The starting design is an 88-residue minibinder that lays a β-sheet and a helix against its target, a polymerase nucleotidyl transferase domain-containing protein.

Target sequence: MKKDEIINCLQLDKQFLKEKFGVETIALFGSYAKGLENAESDVDFLVEFKEPSYSLLIGLYAYLENKLNSKIEIVRKGPHVSERFYNIIKNELIYV

Starting binder sequence: GPEDDFEFNFAFVSSKGERVVVLFRKSPEGKIVVETYPELLSDREKRIIQEYGRRAQAANAVKDPKERRETQEDIAIAAKNELRRINQ

The two are predicted to dock like this:
């Protein structure tokens, strides 16, 4: 899938993601966001949860992997994410 | 402070055929904890996770909080790369 296909697919699910997993925001970053992906690339997401829990995170991994038929990386948005990391991805974020 | 907070997670497909989510985090006491969901891992995979957990814990000795967190991020990323490489 290309980035536009991923975004459109998840836009249709946006209310479900909110209701089932507590997702407040979800953004694509990394190789798919830059159009540089290959067959081994993860689909990388920055996700803000209303009330984060590890069970919601694990469930979201499973949902997205099945939905997109791809290896998934999820970065939980929060104060634990370094400024260095945000600086790397800030100009490539594509919000769903 | 916020510069010293740390968490990194990733998924890989284990040698036992299951998707495993690995979570590196700093406990409220400042200790590095590494958790796997589920715990369906080979002895080799367990040993790799333990080794990278020990490296992340040893990085608590880095004095600068910003450098400490970045070092721990790099260690967790290296664990991800190793686990995915051996299971290709």
């Amino acid at each position: 899938m290309k980035k536009d296909e991923i975004i459109n697919c998840l836009q249709l699910d946006k209310q479900f993601l909110k209701e089932k997993f507590g997702v407040e925001t979800i953004a694509l970053f990394g190789s798919y966001a830059k159009g540089l992906e290959n067959a081994e690339s993860d689909v990388d997401f920055l996700v803000e949860f209303k009330e984060p829990s590890y069970s919601l995170l694990i469930g979201l991994y499973a949902y997205l992997e099945n939905k997109l038929n791809s290896k998934i990386e999820i970065v939980r948005k929060g104060p634990h994410v370094s400024e260095r990391f945000y600086n790397i991805i800030k100009n490539e974020l594509i919000y769903v | 402070g916020p510069e010293d907070d740390f968490e990194f997670n990733f998924a890989f497909v284990s040698s036992k055929g299951e998707r495993v989510v690995v979570l590196f985090r700093k406990s409220p006491e400042g200790k590095i904890v590494v958790e796997t969901y589920p715990e369906l891992l080979s002895d080799r995979e367990k040993r790799i996770i333990q080794e990278y957990g020990r490296r992340a814990q040893a990085a608590n000795a880095v004095k600068d909080p910003k450098e400490r967190r970045e070092t721990q991020e790099d260690i967790a990323i290296a664990a991800k790369n190793e686990l995915r490489r051996i299971n290709q």

Everything said here about binding, structures and outcomes alike, comes from computational prediction rather than measurement.

On the binder's sheet, Asn9, Ala11, Val21 and Leu23 cover a hydrophobic helical patch formed by target Tyr54, Leu57, Ile58 and Tyr61. Around it, binder Glu7 pairs with target Arg76, and binder Arg19 with target Glu65. The binder's second helix meets the target loop from Pro79 to Ser82 and adds further salt bridges. Both chains have a Glu73 and an Arg84: binder Glu73 and Asp74 pair with target Arg84, while binder Lys80 and Arg84 pair with target Glu73.

Each step makes substitutions in the template, the best binder so far, which at first is the starting design.

## Step 1: positions 6 and 84

With arginine in place of binder Phe6 and glutamate in place of binder Arg84, predicted affinity decreases sharply. Phe6, on the first strand, only grazes target His80, whereas Arg84 forms salt bridges with target Asp42 and Glu73. A glutamate could be repelled by those acids, but the variant cannot be placed reliably on the target, and neither substitution is tested alone.

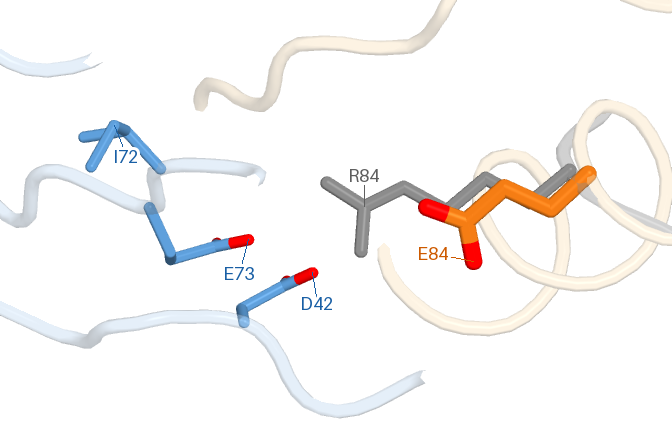
Glutamate (orange) in place of binder Arg84 (gray), overlaid on the template's pose, with target Asp42, Ile72 and Glu73 in blue. Throughout, dashed lines are the polar contacts of just the one model drawn; a bond that most other predictions lack is treated as absent in the text.

## Step 2: position 10

Lysine in place of Phe10, on the binder's first strand, brings a large decrease in predicted affinity. The phenylalanine lightly touches target Tyr61 and Glu73, and the lysine gains a salt bridge to that glutamate. These contacts do not explain the loss; perhaps the ring supports the binder's own fold.

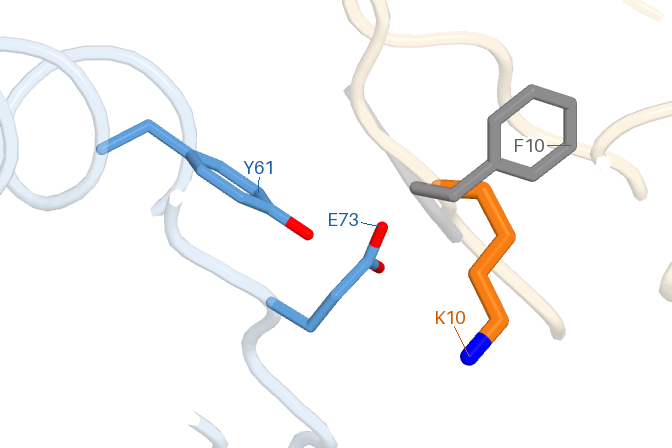
Lysine in place of binder Phe10, near target Tyr61 and Glu73.

## Step 3: positions 35 and 73

The binder takes proline in place of Glu35 and alanine in place of Glu73, and predicted affinity decreases steeply. The proline, on the third strand, lies more closely against target Tyr54. The alanine gives up hydrogen bonds to target Ser82 and the salt bridge to target Arg84. That loss is a plausible cause, although proline may also distort the strand.

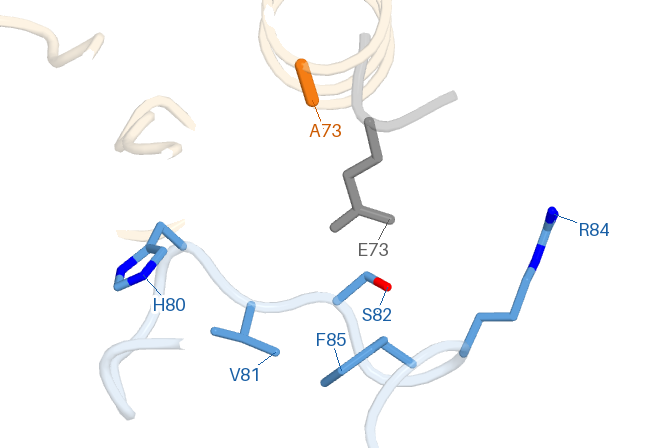
Alanine in place of binder Glu73, with target His80, Ser82 and Arg84.

## Step 4: position 8

Tyrosine in place of binder Phe8 leaves predicted affinity about the same. Its hydroxyl lets this first-strand residue hydrogen-bond to target Glu73, which it previously only brushed. The bond may merely replace one made with water, and the template keeps phenylalanine.

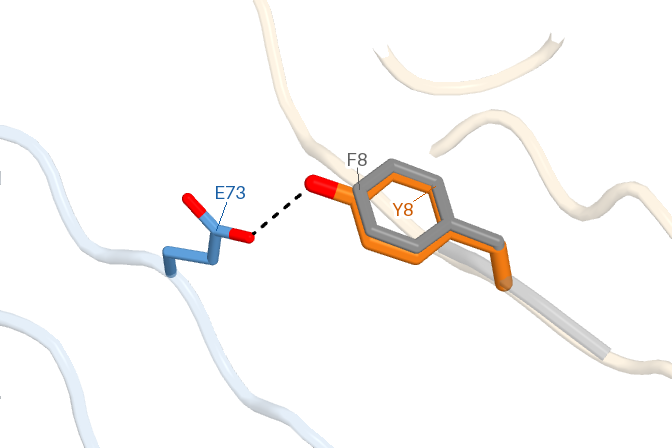
Tyrosine in place of binder Phe8, beside target Glu73.

## Step 5: position 13

With threonine in place of Val13 on the binder's first strand, predicted affinity increases. Valine has no lasting target contact, while the similarly sized threonine just reaches target Lys71. Elsewhere, binder Glu7 gains a hydrogen bond to target Tyr54, binder Arg69 gains one to the backbone of target Val81, and binder Arg19 shifts from target Ala62 to Lys71. The benefit may therefore be indirect. This variant becomes the template.

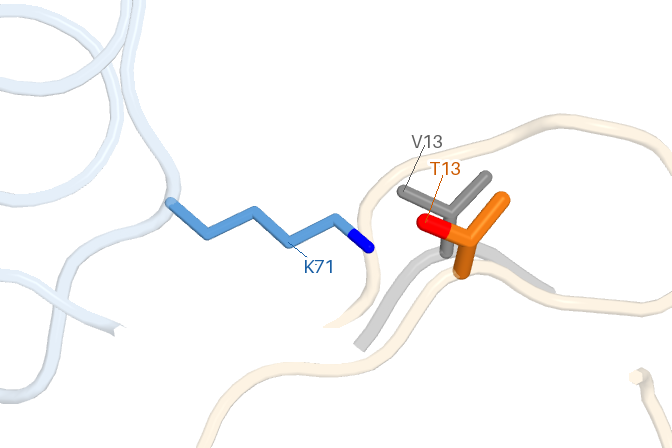
Threonine in place of binder Val13, near target Lys71.

## Step 6: positions 7 and 13

Glutamine in place of binder Glu7, together with tyrosine in place of Thr13, decreases predicted affinity. The glutamine trades a salt bridge with target Arg76 for a hydrogen bond and loses the bond to target Tyr54. The tyrosine hydrogen-bonds to target Glu65 and leans on target Lys71. Either the missing charge or the added bulk could be responsible.

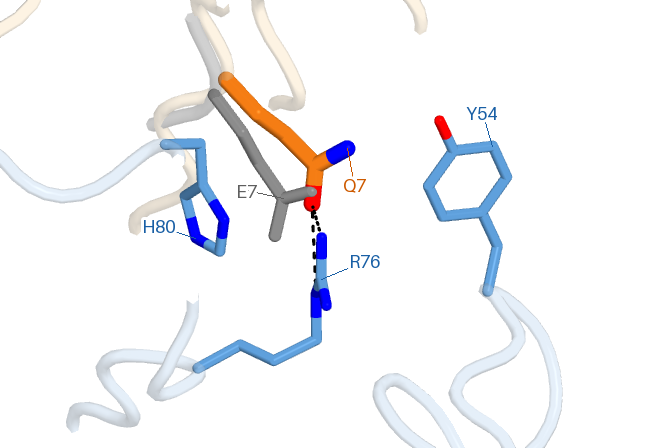
Glutamine in place of binder Glu7, among target Tyr54, Arg76 and His80.

## Step 7: position 9

When tryptophan stands in place of binder Asn9, predicted affinity decreases greatly. From the first strand, the asparagine nestles against target Leu57 and Tyr61, hydrogen-bonding to that tyrosine and to the backbone of target Ile74. Tryptophan contacts target Tyr54 and Leu57 but loses those bonds. Despite its hydrophobic surroundings, this spot seems to call for a small polar group.

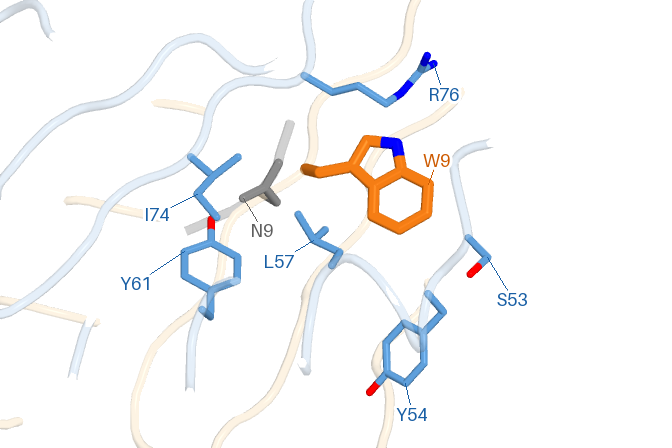
Tryptophan in place of binder Asn9, with target Tyr54, Leu57, Tyr61 and Ile74.

## Step 8: positions 6 and 74

Valine in place of binder Phe6 and glycine in place of Asp74 produce a large decrease in predicted affinity. Position 6 still only skims target His80, but position 74 loses its salt bridge to target Arg84. Glycine also tends to loosen a helix, which makes it the likelier cause, though the valine may contribute.

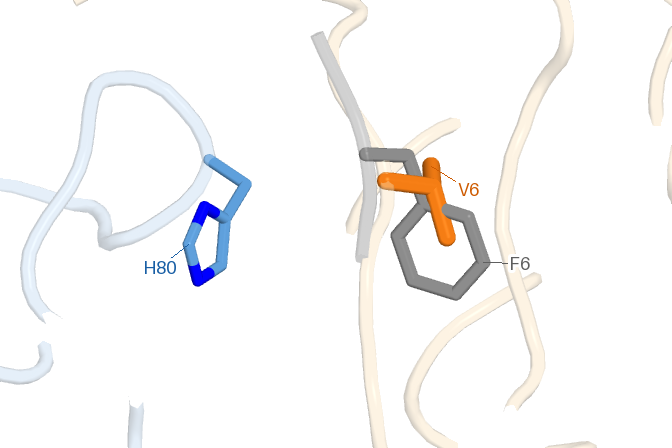
Valine in place of binder Phe6, near target His80.

## Step 9: position 73

Glutamine in place of binder Glu73 decreases predicted affinity. The salt bridge to target Arg84 and the hydrogen bond to target Ser82 disappear, leaving a faint contact with target His80. Because glutamine is nearly the same size as glutamate, the negative charge itself appears to matter.

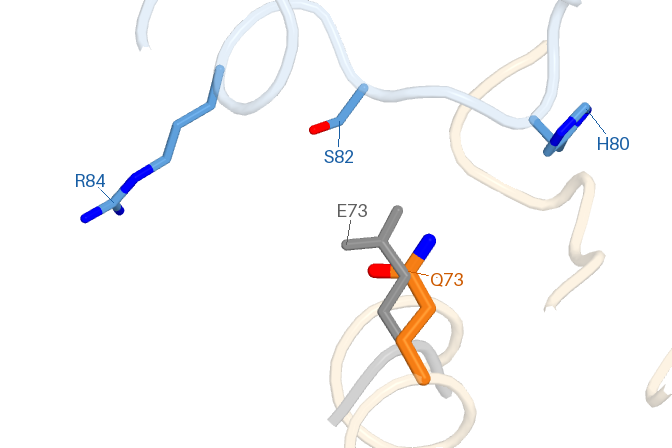
Glutamine in place of binder Glu73, with target His80, Ser82 and Arg84.

## Step 10: positions 73 and 74

The binder's second helix receives phenylalanine in place of Glu73 and arginine in place of Asp74, and predicted affinity decreases sharply. Neither position now pairs with target Arg84, and the hydrogen bond from position 73 to target Ser82 is gone. The new arginine may also repel the target's.

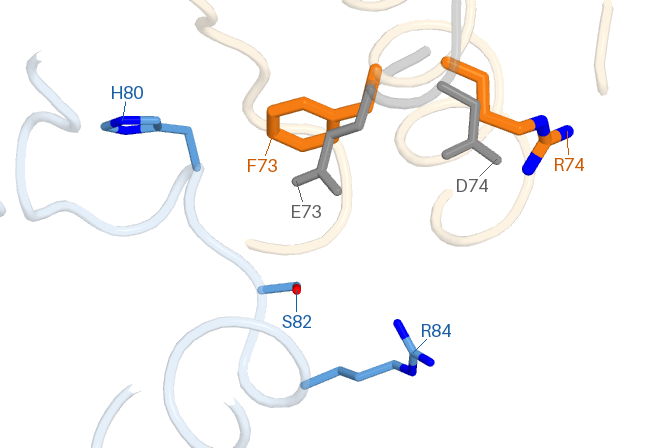
Phenylalanine and arginine in place of binder Glu73 and Asp74, with target His80, Ser82 and Arg84.

## Step 11: position 69

With glutamine in place of Arg69 on the binder's second helix, predicted affinity is essentially unchanged. Arginine hydrogen-bonds to the target backbone at Pro79 and Val81, and glutamine does so at Pro79 and His80. Such bonds need no charge, which may explain the tolerance. The template retains arginine.

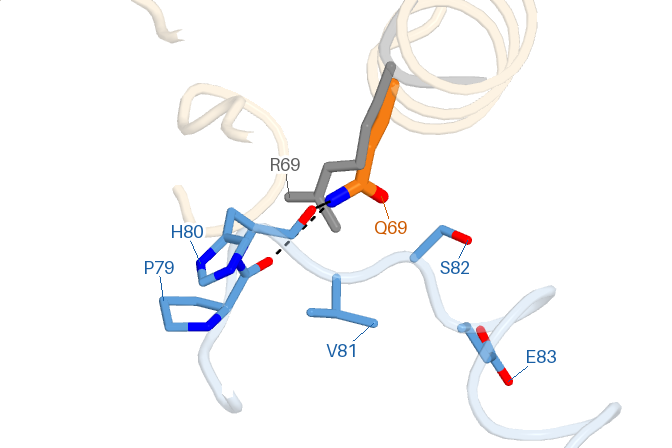
Glutamine in place of binder Arg69, along target Pro79 to Glu83.

## Step 12: positions 37 and 74

Phenylalanine goes in place of binder Tyr37 and leucine in place of Asp74; predicted affinity decreases. Position 37, in a loop, keeps its contact with target Ile58. The leucine cannot pair with target Arg84, binder Glu70 also lets go of that residue, and binder Glu73 loses its bond to target Ser82. The contacts thus suggest position 74 as the cause.

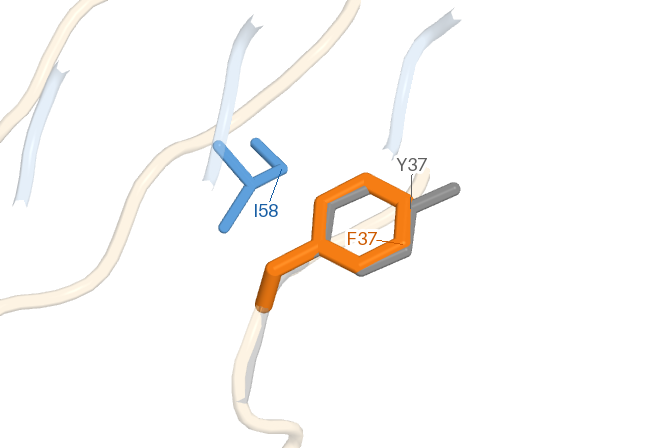
Phenylalanine in place of binder Tyr37, beside target Ile58.

## Step 13: positions 69 and 84

Histidine in place of both binder Arg69 and Arg84 makes little difference to predicted affinity. His69 still hydrogen-bonds to the target loop's backbone, now at His80. His84 keeps only glancing contact with target Asp42 and Glu73, so the salt bridges from this position look dispensable. Neither histidine is carried forward.

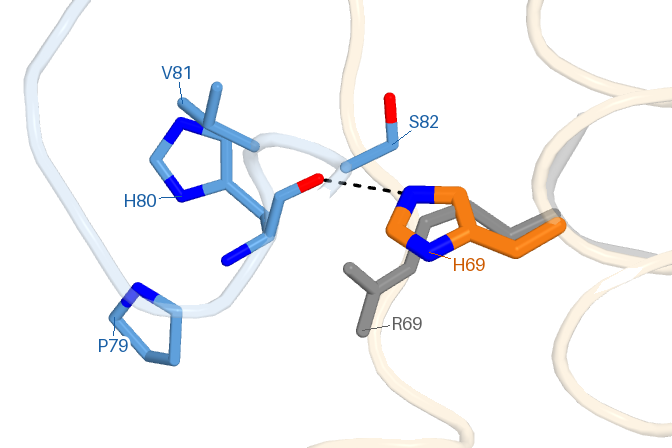
Histidine in place of binder Arg69, along target Pro79 to Ser82.

## Step 14: position 70

With aspartate in place of binder Glu70, predicted affinity holds steady. This helix residue keeps its backbone hydrogen bond to target Arg84 and adds a salt bridge. Binder Glu73 and Asp74 already pair with that arginine, so another partner may offer little. The template is unchanged.

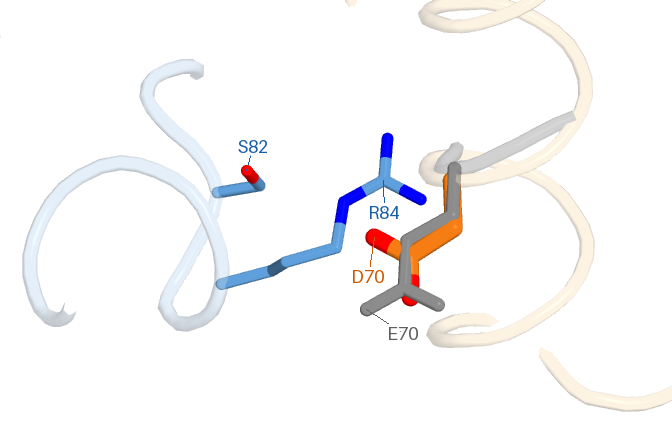
Aspartate in place of binder Glu70, near target Ser82 and Arg84.

## Step 15: position 11

Leucine in place of Ala11, on the binder's first strand, greatly decreases predicted affinity. Both side chains rest against target Tyr61, but with leucine, binder Glu7, Arg19 and Arg69 lose contacts with target Tyr54, Lys71 and Val81, respectively. The larger group probably keeps the sheet from seating closely.

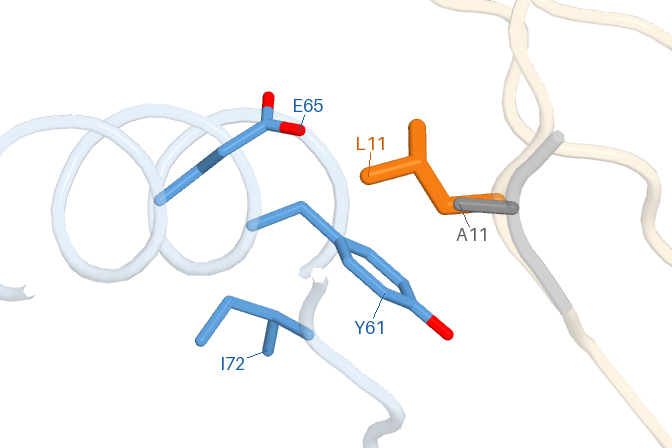
Leucine in place of binder Ala11, with target Tyr61, Glu65 and Ile72.

## Step 16: positions 5 and 37

Histidine in place of Asp5 and phenylalanine in place of Tyr37, both in binder loops, leave predicted affinity much as it was. The histidine reaches target Pro79 as well as His80, and the phenylalanine stays against target Ile58. Neither is adopted, but the apparent tolerance of Phe37 strengthens the case against Leu74 in step 12.

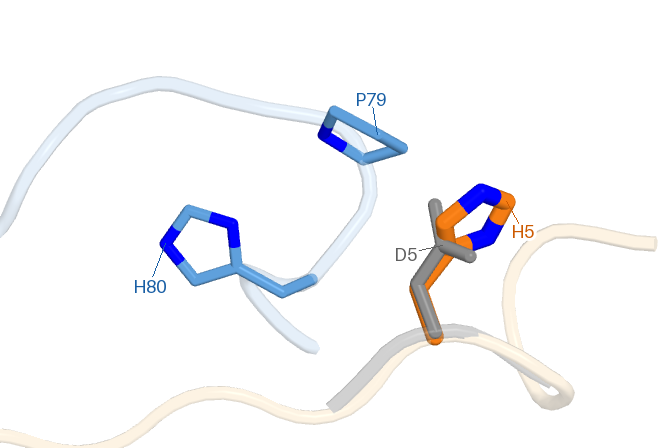
Histidine in place of binder Asp5, beside target Pro79 and His80.

## Step 17: positions 73 and 80

With histidine in place of binder Glu73 and valine in place of Lys80, predicted affinity decreases. Neither new helix residue holds a stable target contact. Position 73 loses target Ser82 and Arg84, and position 80 loses its salt bridge to target Glu73. Since changing binder Glu73 alone is costly, the lysine's share remains unclear.

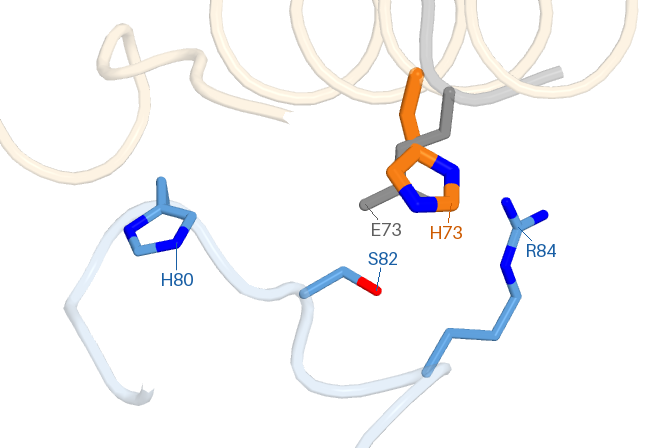
Histidine in place of binder Glu73, with target His80, Ser82 and Arg84.

## Step 18: positions 19 and 73

Alanine in place of binder Arg19 and arginine in place of binder Glu73 give a steep decrease in predicted affinity. On the second strand, alanine removes a positive charge close to target Lys71 but sacrifices the salt bridge to target Glu65. Arg73 loses the links to target Ser82 and Arg84 and may be repelled by the latter. The two effects cannot be separated.

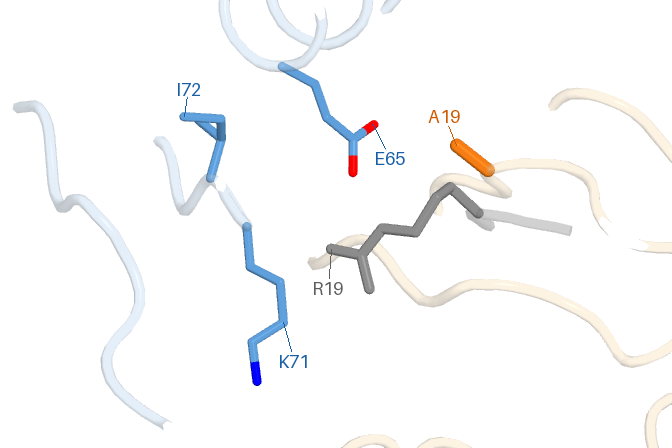
Alanine in place of binder Arg19, near target Glu65, Lys71 and Ile72.

## Step 19: positions 5 and 37

The binder's loops take leucine in place of Asp5 and glutamine in place of Tyr37, and predicted affinity increases. Leucine adds target Pro79 to the existing His80 contact, and glutamine adds target Tyr54 to Ile58. Binder Val21 now lies against target Tyr54 and Leu57 too, with a backbone hydrogen bond to the tyrosine. Binder Glu7 and Arg25 release that tyrosine, and binder Arg69 loses its bond to target Pro79.

Closer seating on the hydrophobic patch may explain the gain, though neither substitution can be credited alone. Both enter the template.

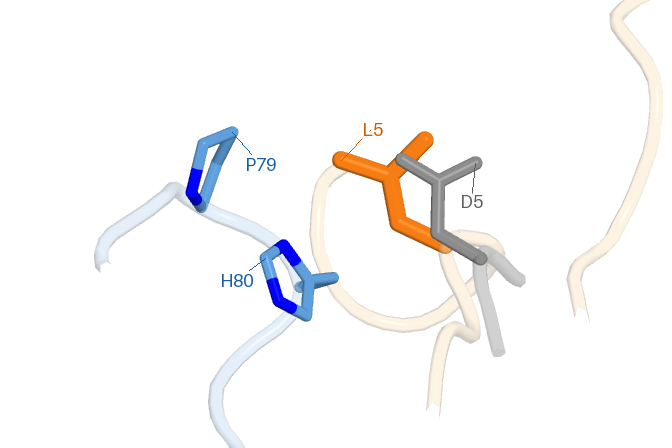
Leucine in place of binder Asp5, beside target Pro79 and His80.

## The resulting design

The best design of the series has leucine in place of Asp5, threonine in place of Val13 and glutamine in place of Tyr37. Its predicted affinity is far higher than that of the starting design.

Final binder sequence: GPEDLFEFNFAFTSSKGERVVVLFRKSPEGKIVVETQPELLSDREKRIIQEYGRRAQAANAVKDPKERRETQEDIAIAAKNELRRINQ

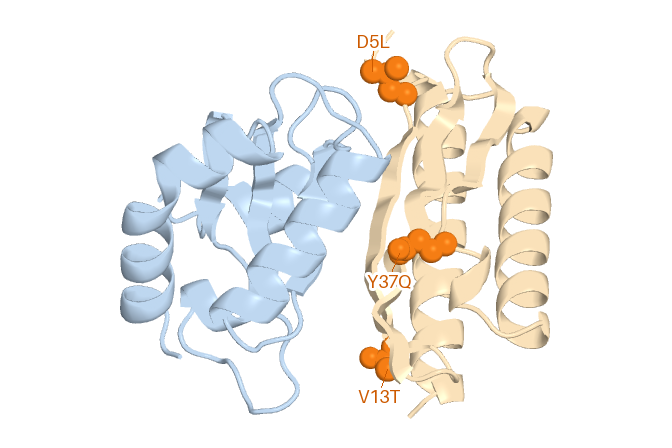
The final complex, with the target in pale blue, the binder in pale orange and the side chains that differ from the start as orange spheres.

## What this target wants

The predictions favor acidic side chains facing target Arg84. Binder Glu73 is the clearest case, since even glutamine there decreases predicted affinity. Asp74 appears to help as well, although it is only changed alongside other residues.

On the binder's sheet, they favor a close fit to the patch from target Tyr54 to Tyr61: a small hydrogen-bonding asparagine at position 9, a compact alanine at 11, and hydrophobic Val21 and Leu23, whose roles are inferred from contacts alone. Threonine is preferred to valine at 13, and Leu5 with Gln37 is favored as a pair. Binder Glu7, Arg19 and Lys80 complement nearby target charges and seem worth keeping, though none is tested separately. Positions 8, 69 and 70 tolerate the polar replacements tried.

The predictions disfavor bulk at binder positions 9 and 11, lysine in place of Phe10, neutral or basic residues at 73 and probably 74, and possibly an acid at 84. An added hydrogen bond or salt bridge does not by itself ensure higher predicted affinity; both increases come with changes in how other binder residues sit against the target.